Substitutions in a minibinder against a bacterial 4Fe-4S ferredoxin-type domain-containing protein

Target sequence: MSKNGILIDYQYCTGCRSCEVACRNEKKIPKDKWGIKMTEVGPFNVEGDKWEWNFVPVPTQLCDLCEDRLAKGEKAACALHCLGQCMEIGPIEELAKKAAEKGTRVAVFLP

Starting binder, 83 residues: GPEKVIRRRLEEFVNFLKDKELKDIIMNMKGPFSDRTLSILKELIKKILPDTYVIFLQDLKDDPEKEEKWVEMVKKMVEEKNQ

In silico complex, binder last:
Amino acid sequence: MSKNGILIDYQYCTGCRSCEVACRNEKKIPKDKWGIKMTEVGPFNVEGDKWEWNFVPVPTQLCDLCEDRLAKGEKAACALHCLGQCMEIGPIEELAKKAAEKGTRVAVFLP
Amino acid sequence: GPEKVIRRRLEEFVNFLKDKELKDIIMNMKGPFSDRTLSILKELIKKILPDTYVIFLQDLKDDPEKEEKWVEMVKKMVEEKNQ
């Protein structure tokens, strides 16, 4: 039996926070909490002219992988509204293979 | 210096992961990340998230058997969550 996770391909994340709002509306999450939170790692200088700066949406313990929507054949709220089309929910083993194929700036979470 | 800033920002990120009780993370931070940034991140994860199963794809990339090893690690993680 497969278990679902969420893949975040954050190399395409613009930091727009649409995922936060969509999730909050869908799951009726209070304004001071998140089902998914866009985190900002950086900017910081690492060497010479090299800088690191990533926008990384991170699901929280309040994320249920939008199981009710998926049961109806609908996309997760965060994925539907993601401007960068960064997010995919599916069987964890399939997402792990996809993450390995992408090879850069990708995370798979099991909330 | 820059190492202090990097450590502080990464520590904020890792503490966020801890505070939100994330169970398992698969991470590939390839790109403009320096070996220093990755080393600091691995250190912080071991210190702050010792009970979280975290796998770095960068550690697997140059081994032709790494995809099979990766799938087995993921299967083991899923089995542990089904207990």

The site on this ferredoxin-type target spans several strands, their loops and a helix. The binder's first helix lies across target Thr39, Val41, Phe44 and Val58, and its strand pairs with the target backbone from Val106 to Leu110. The loop that follows reaches target Glu52, Asn54 and Arg105, while the third helix rests against target Ile92, Ala96 and Lys97.

All structures and binding outcomes here are computed predictions, not measurements. Each variant is made from the working design, meaning the best so far, and compared with it.

With aspartate 24 changed to glutamate, the binder is predicted to be about equivalent to the starting design. Asp24 makes a backbone hydrogen bond with target Leu110, whereas Glu24 only grazes that residue. Binder Leu22 picks up target Pro59, but the longer acid brings no net benefit and is not kept.

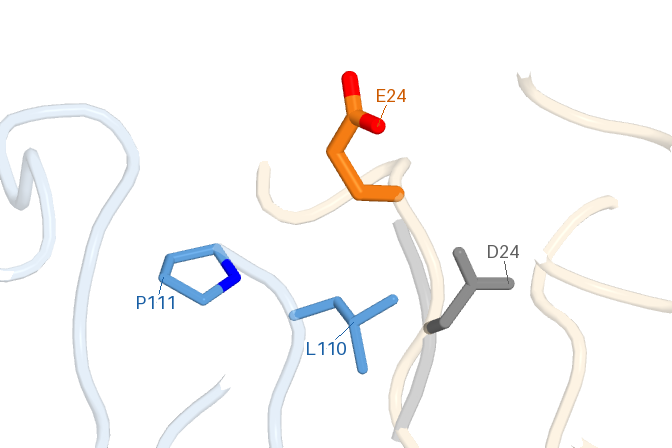
Aspartate 24 to glutamate near target Leu110 and Pro111, designs superimposed, with the old side chain gray, the new one orange and target residues blue. Here and below, any dashes link polar atoms that lie close in one sampled model; the text counts only contacts that most of the models share.

The complex bearing isoleucine 6 to alanine is likely to be about as tight as the working design's in the model. Ile6, in the first helix, lies against target Phe44 and Val46, and alanine holds no lasting contact. The binder shifts, moving its Phe13 from target Val41 to Pro43, Trp51 and Trp53, which may compensate. Ile6 stays.

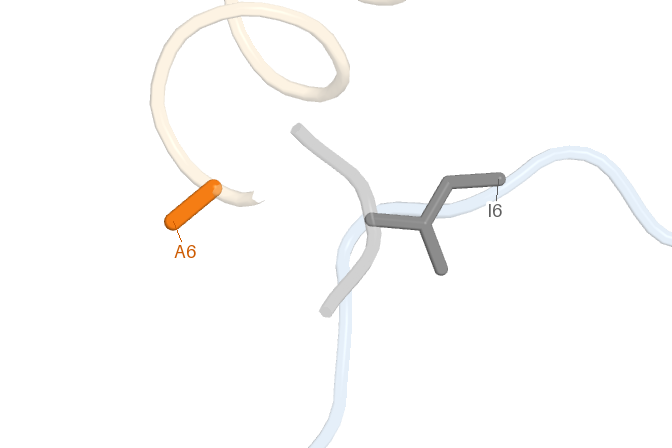
Isoleucine 6 to alanine, designs superimposed, with no target residue near enough to draw.

The lysine 20 to glutamine variant is a better predicted binder than the working design. At the end of the first helix, both residues touch target Thr60, but glutamine adds a hydrogen bond to the backbone of target Gln61. Its neutral amide seems well placed for this loop. Elsewhere, binder Glu67 no longer sits close to the like-charged target Glu101, which may also help. Gln20 is carried forward.

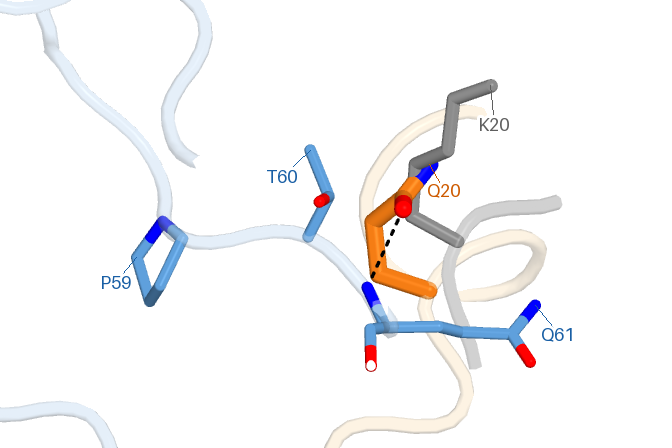
Lysine 20 to glutamine beside target Pro59, Thr60 and Gln61.

Applied to the working design, proline 32 to methionine strongly favors binding in the prediction. In the loop after the binder's strand, proline touches only target Arg105. Methionine keeps that contact, reaches target Tyr10 and Asn54, and hydrogen bonds to Asn54 through its backbone. The gain plausibly reflects both a longer, flexible side chain and a backbone NH, which proline lacks. Met32 joins the working design.

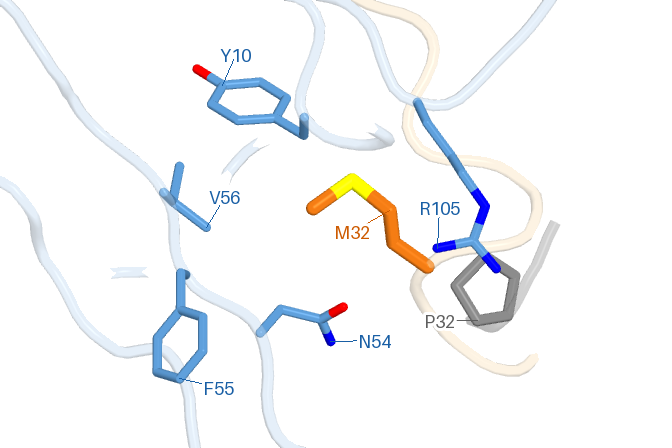
Proline 32 to methionine among target Tyr10, Asn54 and Arg105, designs superimposed.

For glycine 31 to serine, predicted binding deteriorates sharply. The backbone of Gly31 hydrogen bonds to target Arg105, but with serine the binder cannot be placed reliably, so there are no new contacts to compare. The loop may need a backbone shape or a close approach that glycine alone allows easily. Gly31 stays.

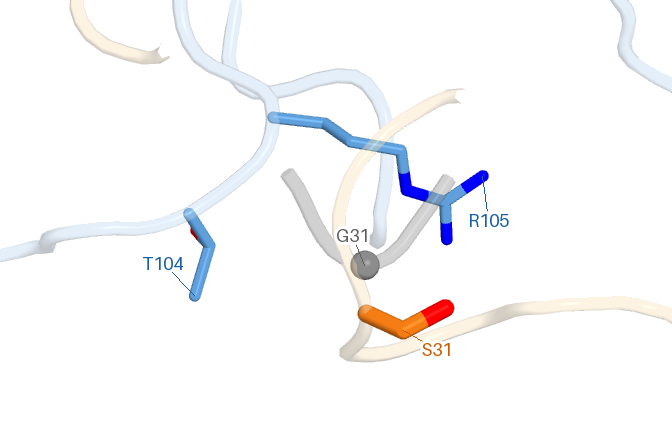
Glycine 31 to serine beside target Thr104 and Arg105.

The leucine 17 to phenylalanine variant is expected to bind far less tightly than the working design. Leu17 sits in the first helix against target Val58, and the variant has no dependable docked position. A rigid aromatic ring may be too bulky for this space, though no contacts are available to confirm it. Leucine is retained.

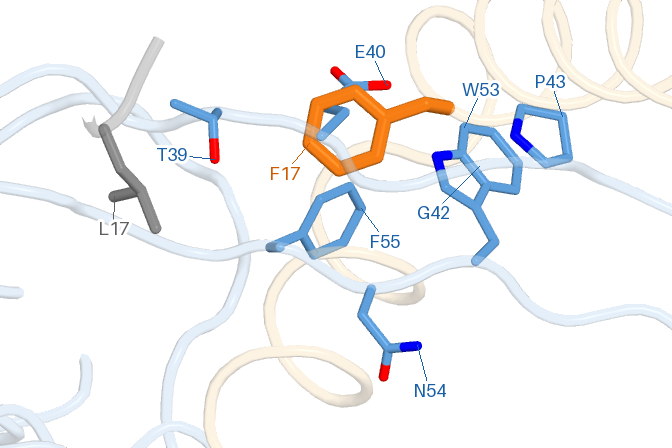
Leucine 17 to phenylalanine, designs superimposed, with target residues including Thr39, Trp53 and Phe55.

With phenylalanine 33 changed to lysine, the binder is predicted to be much inferior. Phe33 extends from the loop over target Val41, Phe44, Glu52 and Asn54. Of these, lysine holds only Glu52, and it brings a positive charge close to target Arg105. Binder Met29 and Met32 also lose target Tyr10. Lost nonpolar packing and charge repulsion probably outweigh any attraction to Glu52, and the substitution is dropped.

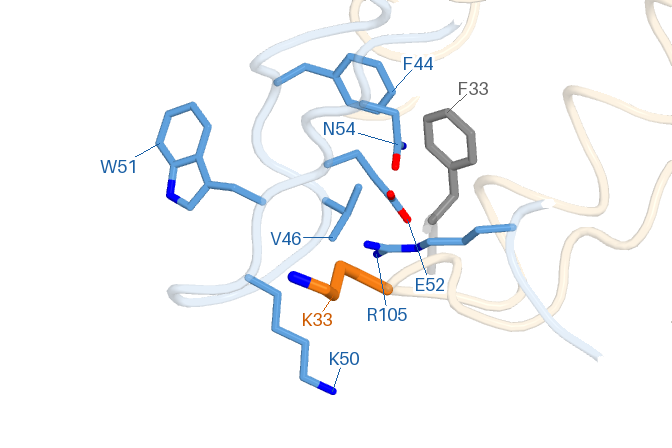
Phenylalanine 33 to lysine among target Phe44, Glu52, Asn54 and Arg105.

The complex bearing both arginine 9 to histidine and tryptophan 70 to valine is computed to be little different in strength. In the first helix, His9 gives up arginine's hydrogen bond to the backbone of target Pro43, but keeps Phe44 and adds Gly42. In the third helix, Val70 keeps target Ala96 and loses Ala100, which binder Lys66 now touches. These trades may balance, though the separate effects are unknown. The pair is not adopted.

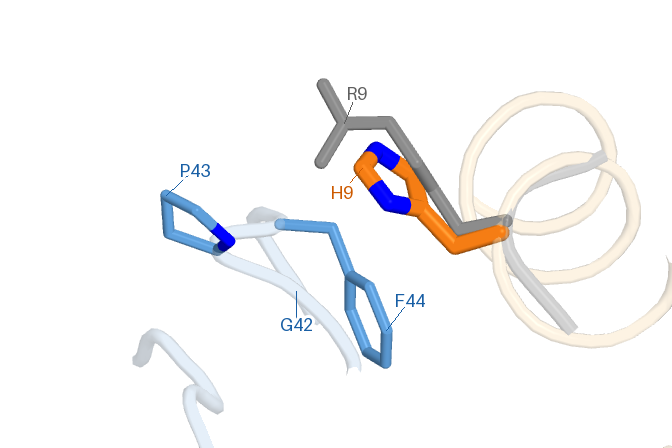
Arginine 9 to histidine beside target Gly42, Pro43 and Phe44.

The aspartate 24 to isoleucine variant is modelled as a better binder than the working design. The strand keeps its backbone bond and packing with target Leu110, and isoleucine also reaches target Ile92. A branched hydrocarbon suits both a strand and these nonpolar neighbors, which would explain why it helps where glutamate, longer than aspartate but still charged, does not. Ile24 is carried forward.

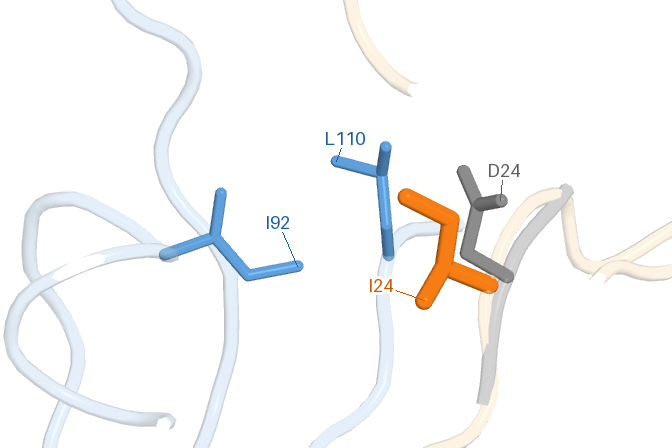
Aspartate 24 to isoleucine beside target Ile92 and Leu110.

Applied together, phenylalanine 16 to tyrosine and leucine 57 to alanine strongly disfavor predicted binding. Tyr16 meets the same target residues as phenylalanine, namely Lys37, Thr39 and Val58, while Ala57, in a loop, loses leucine's hold on target Ala99. Binder Phe33 also comes off target Phe44. The cost could lie in burying a hydroxyl, in the gap left by leucine, or in both. Neither substitution is kept.

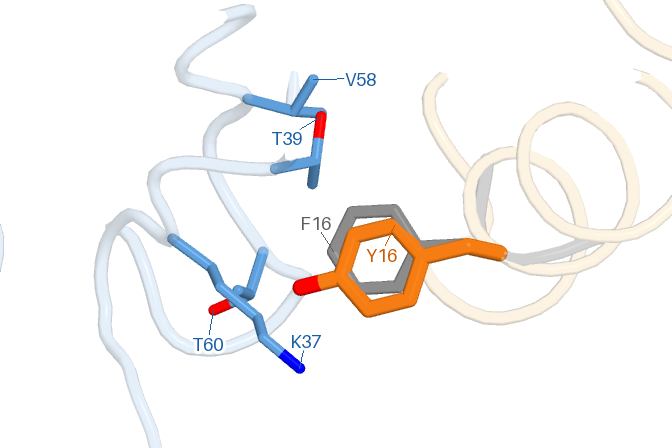
Phenylalanine 16 to tyrosine among target Lys37, Thr39, Val58 and Thr60.

The isoleucine 26 to tryptophan variant should, by the prediction, bind much less tightly. Tryptophan preserves this strand position's packing with target Ala96 and Val108 and its backbone bond to Val108. It also reaches target Ile92, which binder Ile24 loses. The contacts alone do not explain so large a drop, but the big ring may crowd the space between the strand and the target helix. Ile26 stays.

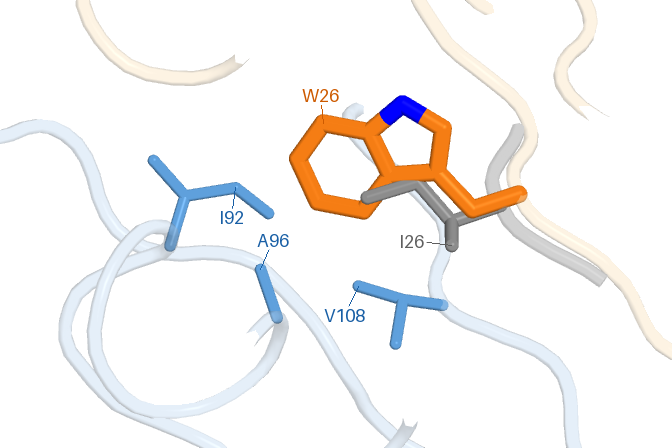
Isoleucine 26 to tryptophan among target Ile92, Ala96 and Val108.

With glutamate 21 changed to asparagine, the binder is expected to be roughly equivalent. Glu21, in the loop before the strand, hydrogen bonds to target Gln61, while the shorter asparagine only brushes Gln61 and Pro111. That bond seems to be worth little, perhaps because water can replace it. The working design is unchanged.

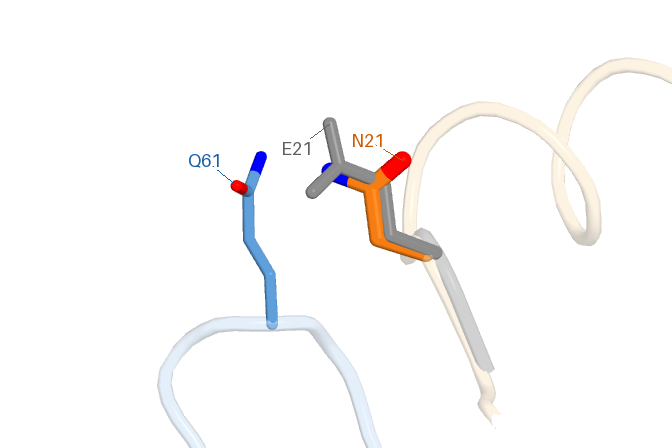
Glutamate 21 to asparagine beside target Gln61.

The complex bearing lysine 30 to glutamate and tryptophan 70 to valine is predicted to be tighter than the working design's. Lys30 hardly meets target Thr104 and Arg105, whereas Glu30 rests on Thr104 and makes a backbone hydrogen bond with Arg105, whose positive charge may also favor an acid. Val70 touches target Ala96 and Ala100, where tryptophan in the working design touches only Ala96, and binder Glu67 settles against target Ala100 and Glu101. Neither substitution is tested alone, and Val70 brings no gain in its earlier pairing with His9, so the credit belongs to the pair. Both are carried forward.

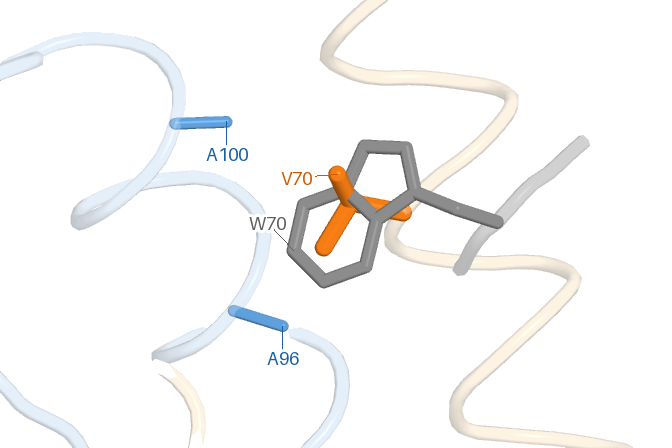
Tryptophan 70 to valine beside target Ala96 and Ala100.

The variant with serine 34 to histidine and asparagine 82 to glutamine is about as good a predicted binder as the working design. His34 keeps the backbone bond to target Glu52 but loses serine's side-chain bond, instead lying against Lys50 and Glu52 and bonding to the backbone of Trp51. Near the binder's end, Gln82 touches target Lys3 without asparagine's hydrogen bond. The exchanges appear to even out, and neither is kept.

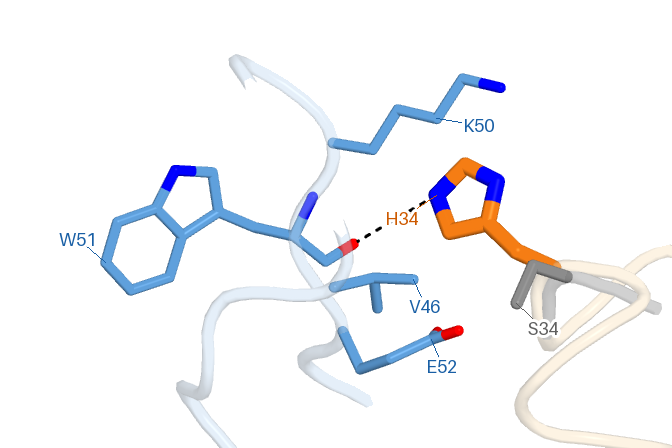
Serine 34 to histidine among target Val46, Lys50, Trp51 and Glu52.

Applied to the working design, glutamate 67 to leucine is essentially neutral for computed binding. This third-helix position still touches target Ala100 and Glu101, adds Lys97, and no longer sets a negative charge beside Glu101. However, binder Val70 loses target Ala100 and binder Val71 loses target Lys97, possibly cancelling the benefit. Glu67 remains.

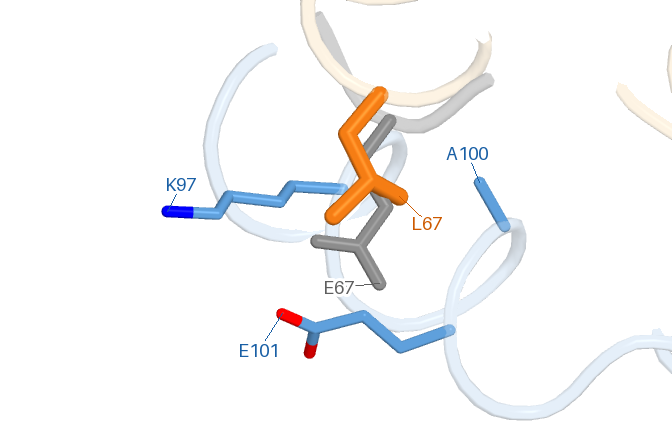
Glutamate 67 to leucine beside target Lys97, Ala100 and Glu101.

For glutamate 21 to arginine, predicted binding persists much as before. In the current model glutamate simply lies against target Gln61, and arginine does the same. Taken with the asparagine variant, this suggests that charge matters little at this position. Glu21 stays.

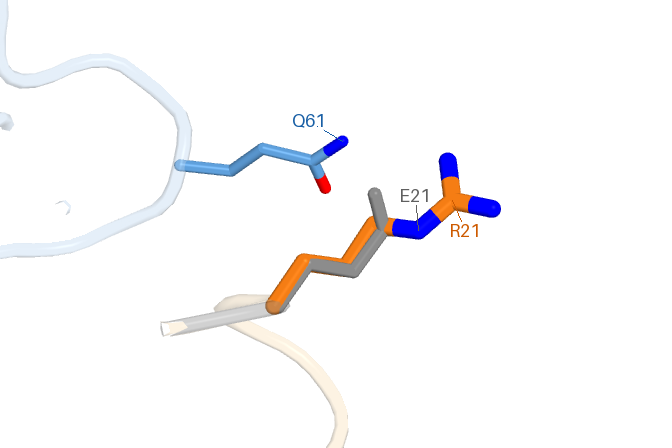
Glutamate 21 to arginine beside target Gln61.

The leucine 57 to tyrosine variant is expected to bind less tightly than the working design. Tyrosine keeps leucine's contacts with target Ala99 and Ala100 and adds a hydrogen bond to the backbone of Ala96, but binder Val70 loses target Ala100. The larger ring may disturb the fit against this alanine-rich surface by more than the new bond repays. Leu57 is retained.

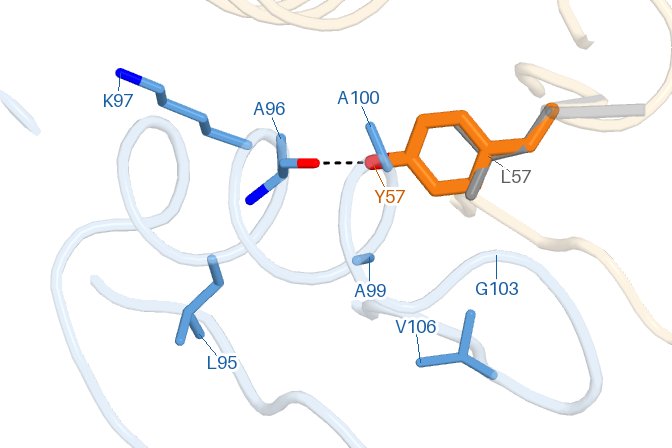
Leucine 57 to tyrosine among target Ala96, Ala99, Ala100 and Val106.

With asparagine 82 changed to glutamate, the binder is predicted to be about equivalent. Asn82 hydrogen bonds to target Lys3, whereas glutamate only rests against it. The opposite charges bring no evident advantage, perhaps because both residues lie near chain ends, which tend to be mobile. Asn82 stays.

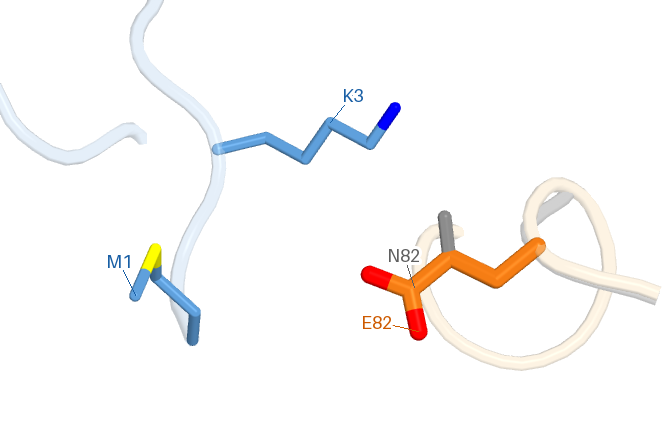
Asparagine 82 to glutamate beside target Met1 and Lys3.

The best design overall carries lysine 20 to glutamine, aspartate 24 to isoleucine, lysine 30 to glutamate, proline 32 to methionine and tryptophan 70 to valine. It is predicted to bind far better than the start, and its interface is modelled with confidence.

Final binder sequence: GPEKVIRRRLEEFVNFLKDQELKIIIMNMEGMFSDRTLSILKELIKKILPDTYVIFLQDLKDDPEKEEKVVEMVKKMVEEKNQ

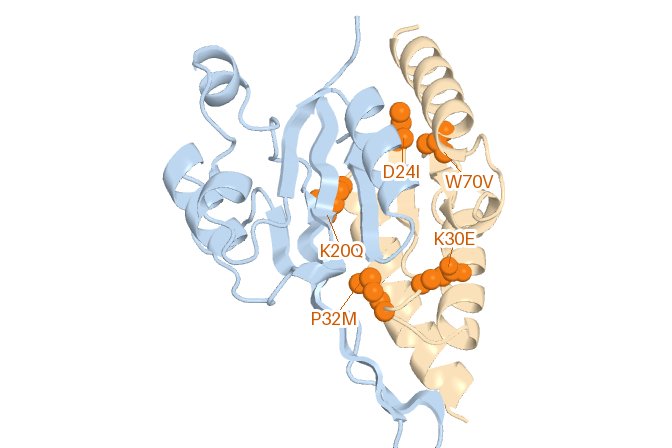
The final complex, with the target pale blue, the binder pale orange and side chains that differ from the start as orange spheres.

The predictions favor a binder whose strand pairs with the target backbone from Arg105 to Leu110 and presents medium-sized nonpolar side chains: isoleucine at 24 for target Ile92 and Leu110, and isoleucine at 26 for target Ala96 and Val108. The following loop is especially sensitive. It does best with glycine at 31, methionine at 32 reaching target Tyr10 and Asn54, and phenylalanine at 33 covering target Val41 and Phe44.

On either side, they favor leucine at 17 against target Val58, glutamine at 20 bonding to the backbone of target Gln61, and leucine at 57 against target Ala99 and Ala100. Glutamate at 30 and valine at 70 are favored as a pair, and phenylalanine is the cautious choice at 16, although tyrosine is never tested there alone. Binder positions 6, 9, 21, 34, 67 and 82 tolerate the substitutions tried without gaining from them.

The predictions argue against larger aromatic rings at binder positions 17, 26 and 57, an acid at 24, serine at 31, proline at 32 and lysine at 33. An added contact or hydrogen bond appears to help only when the side chain also fits the space available.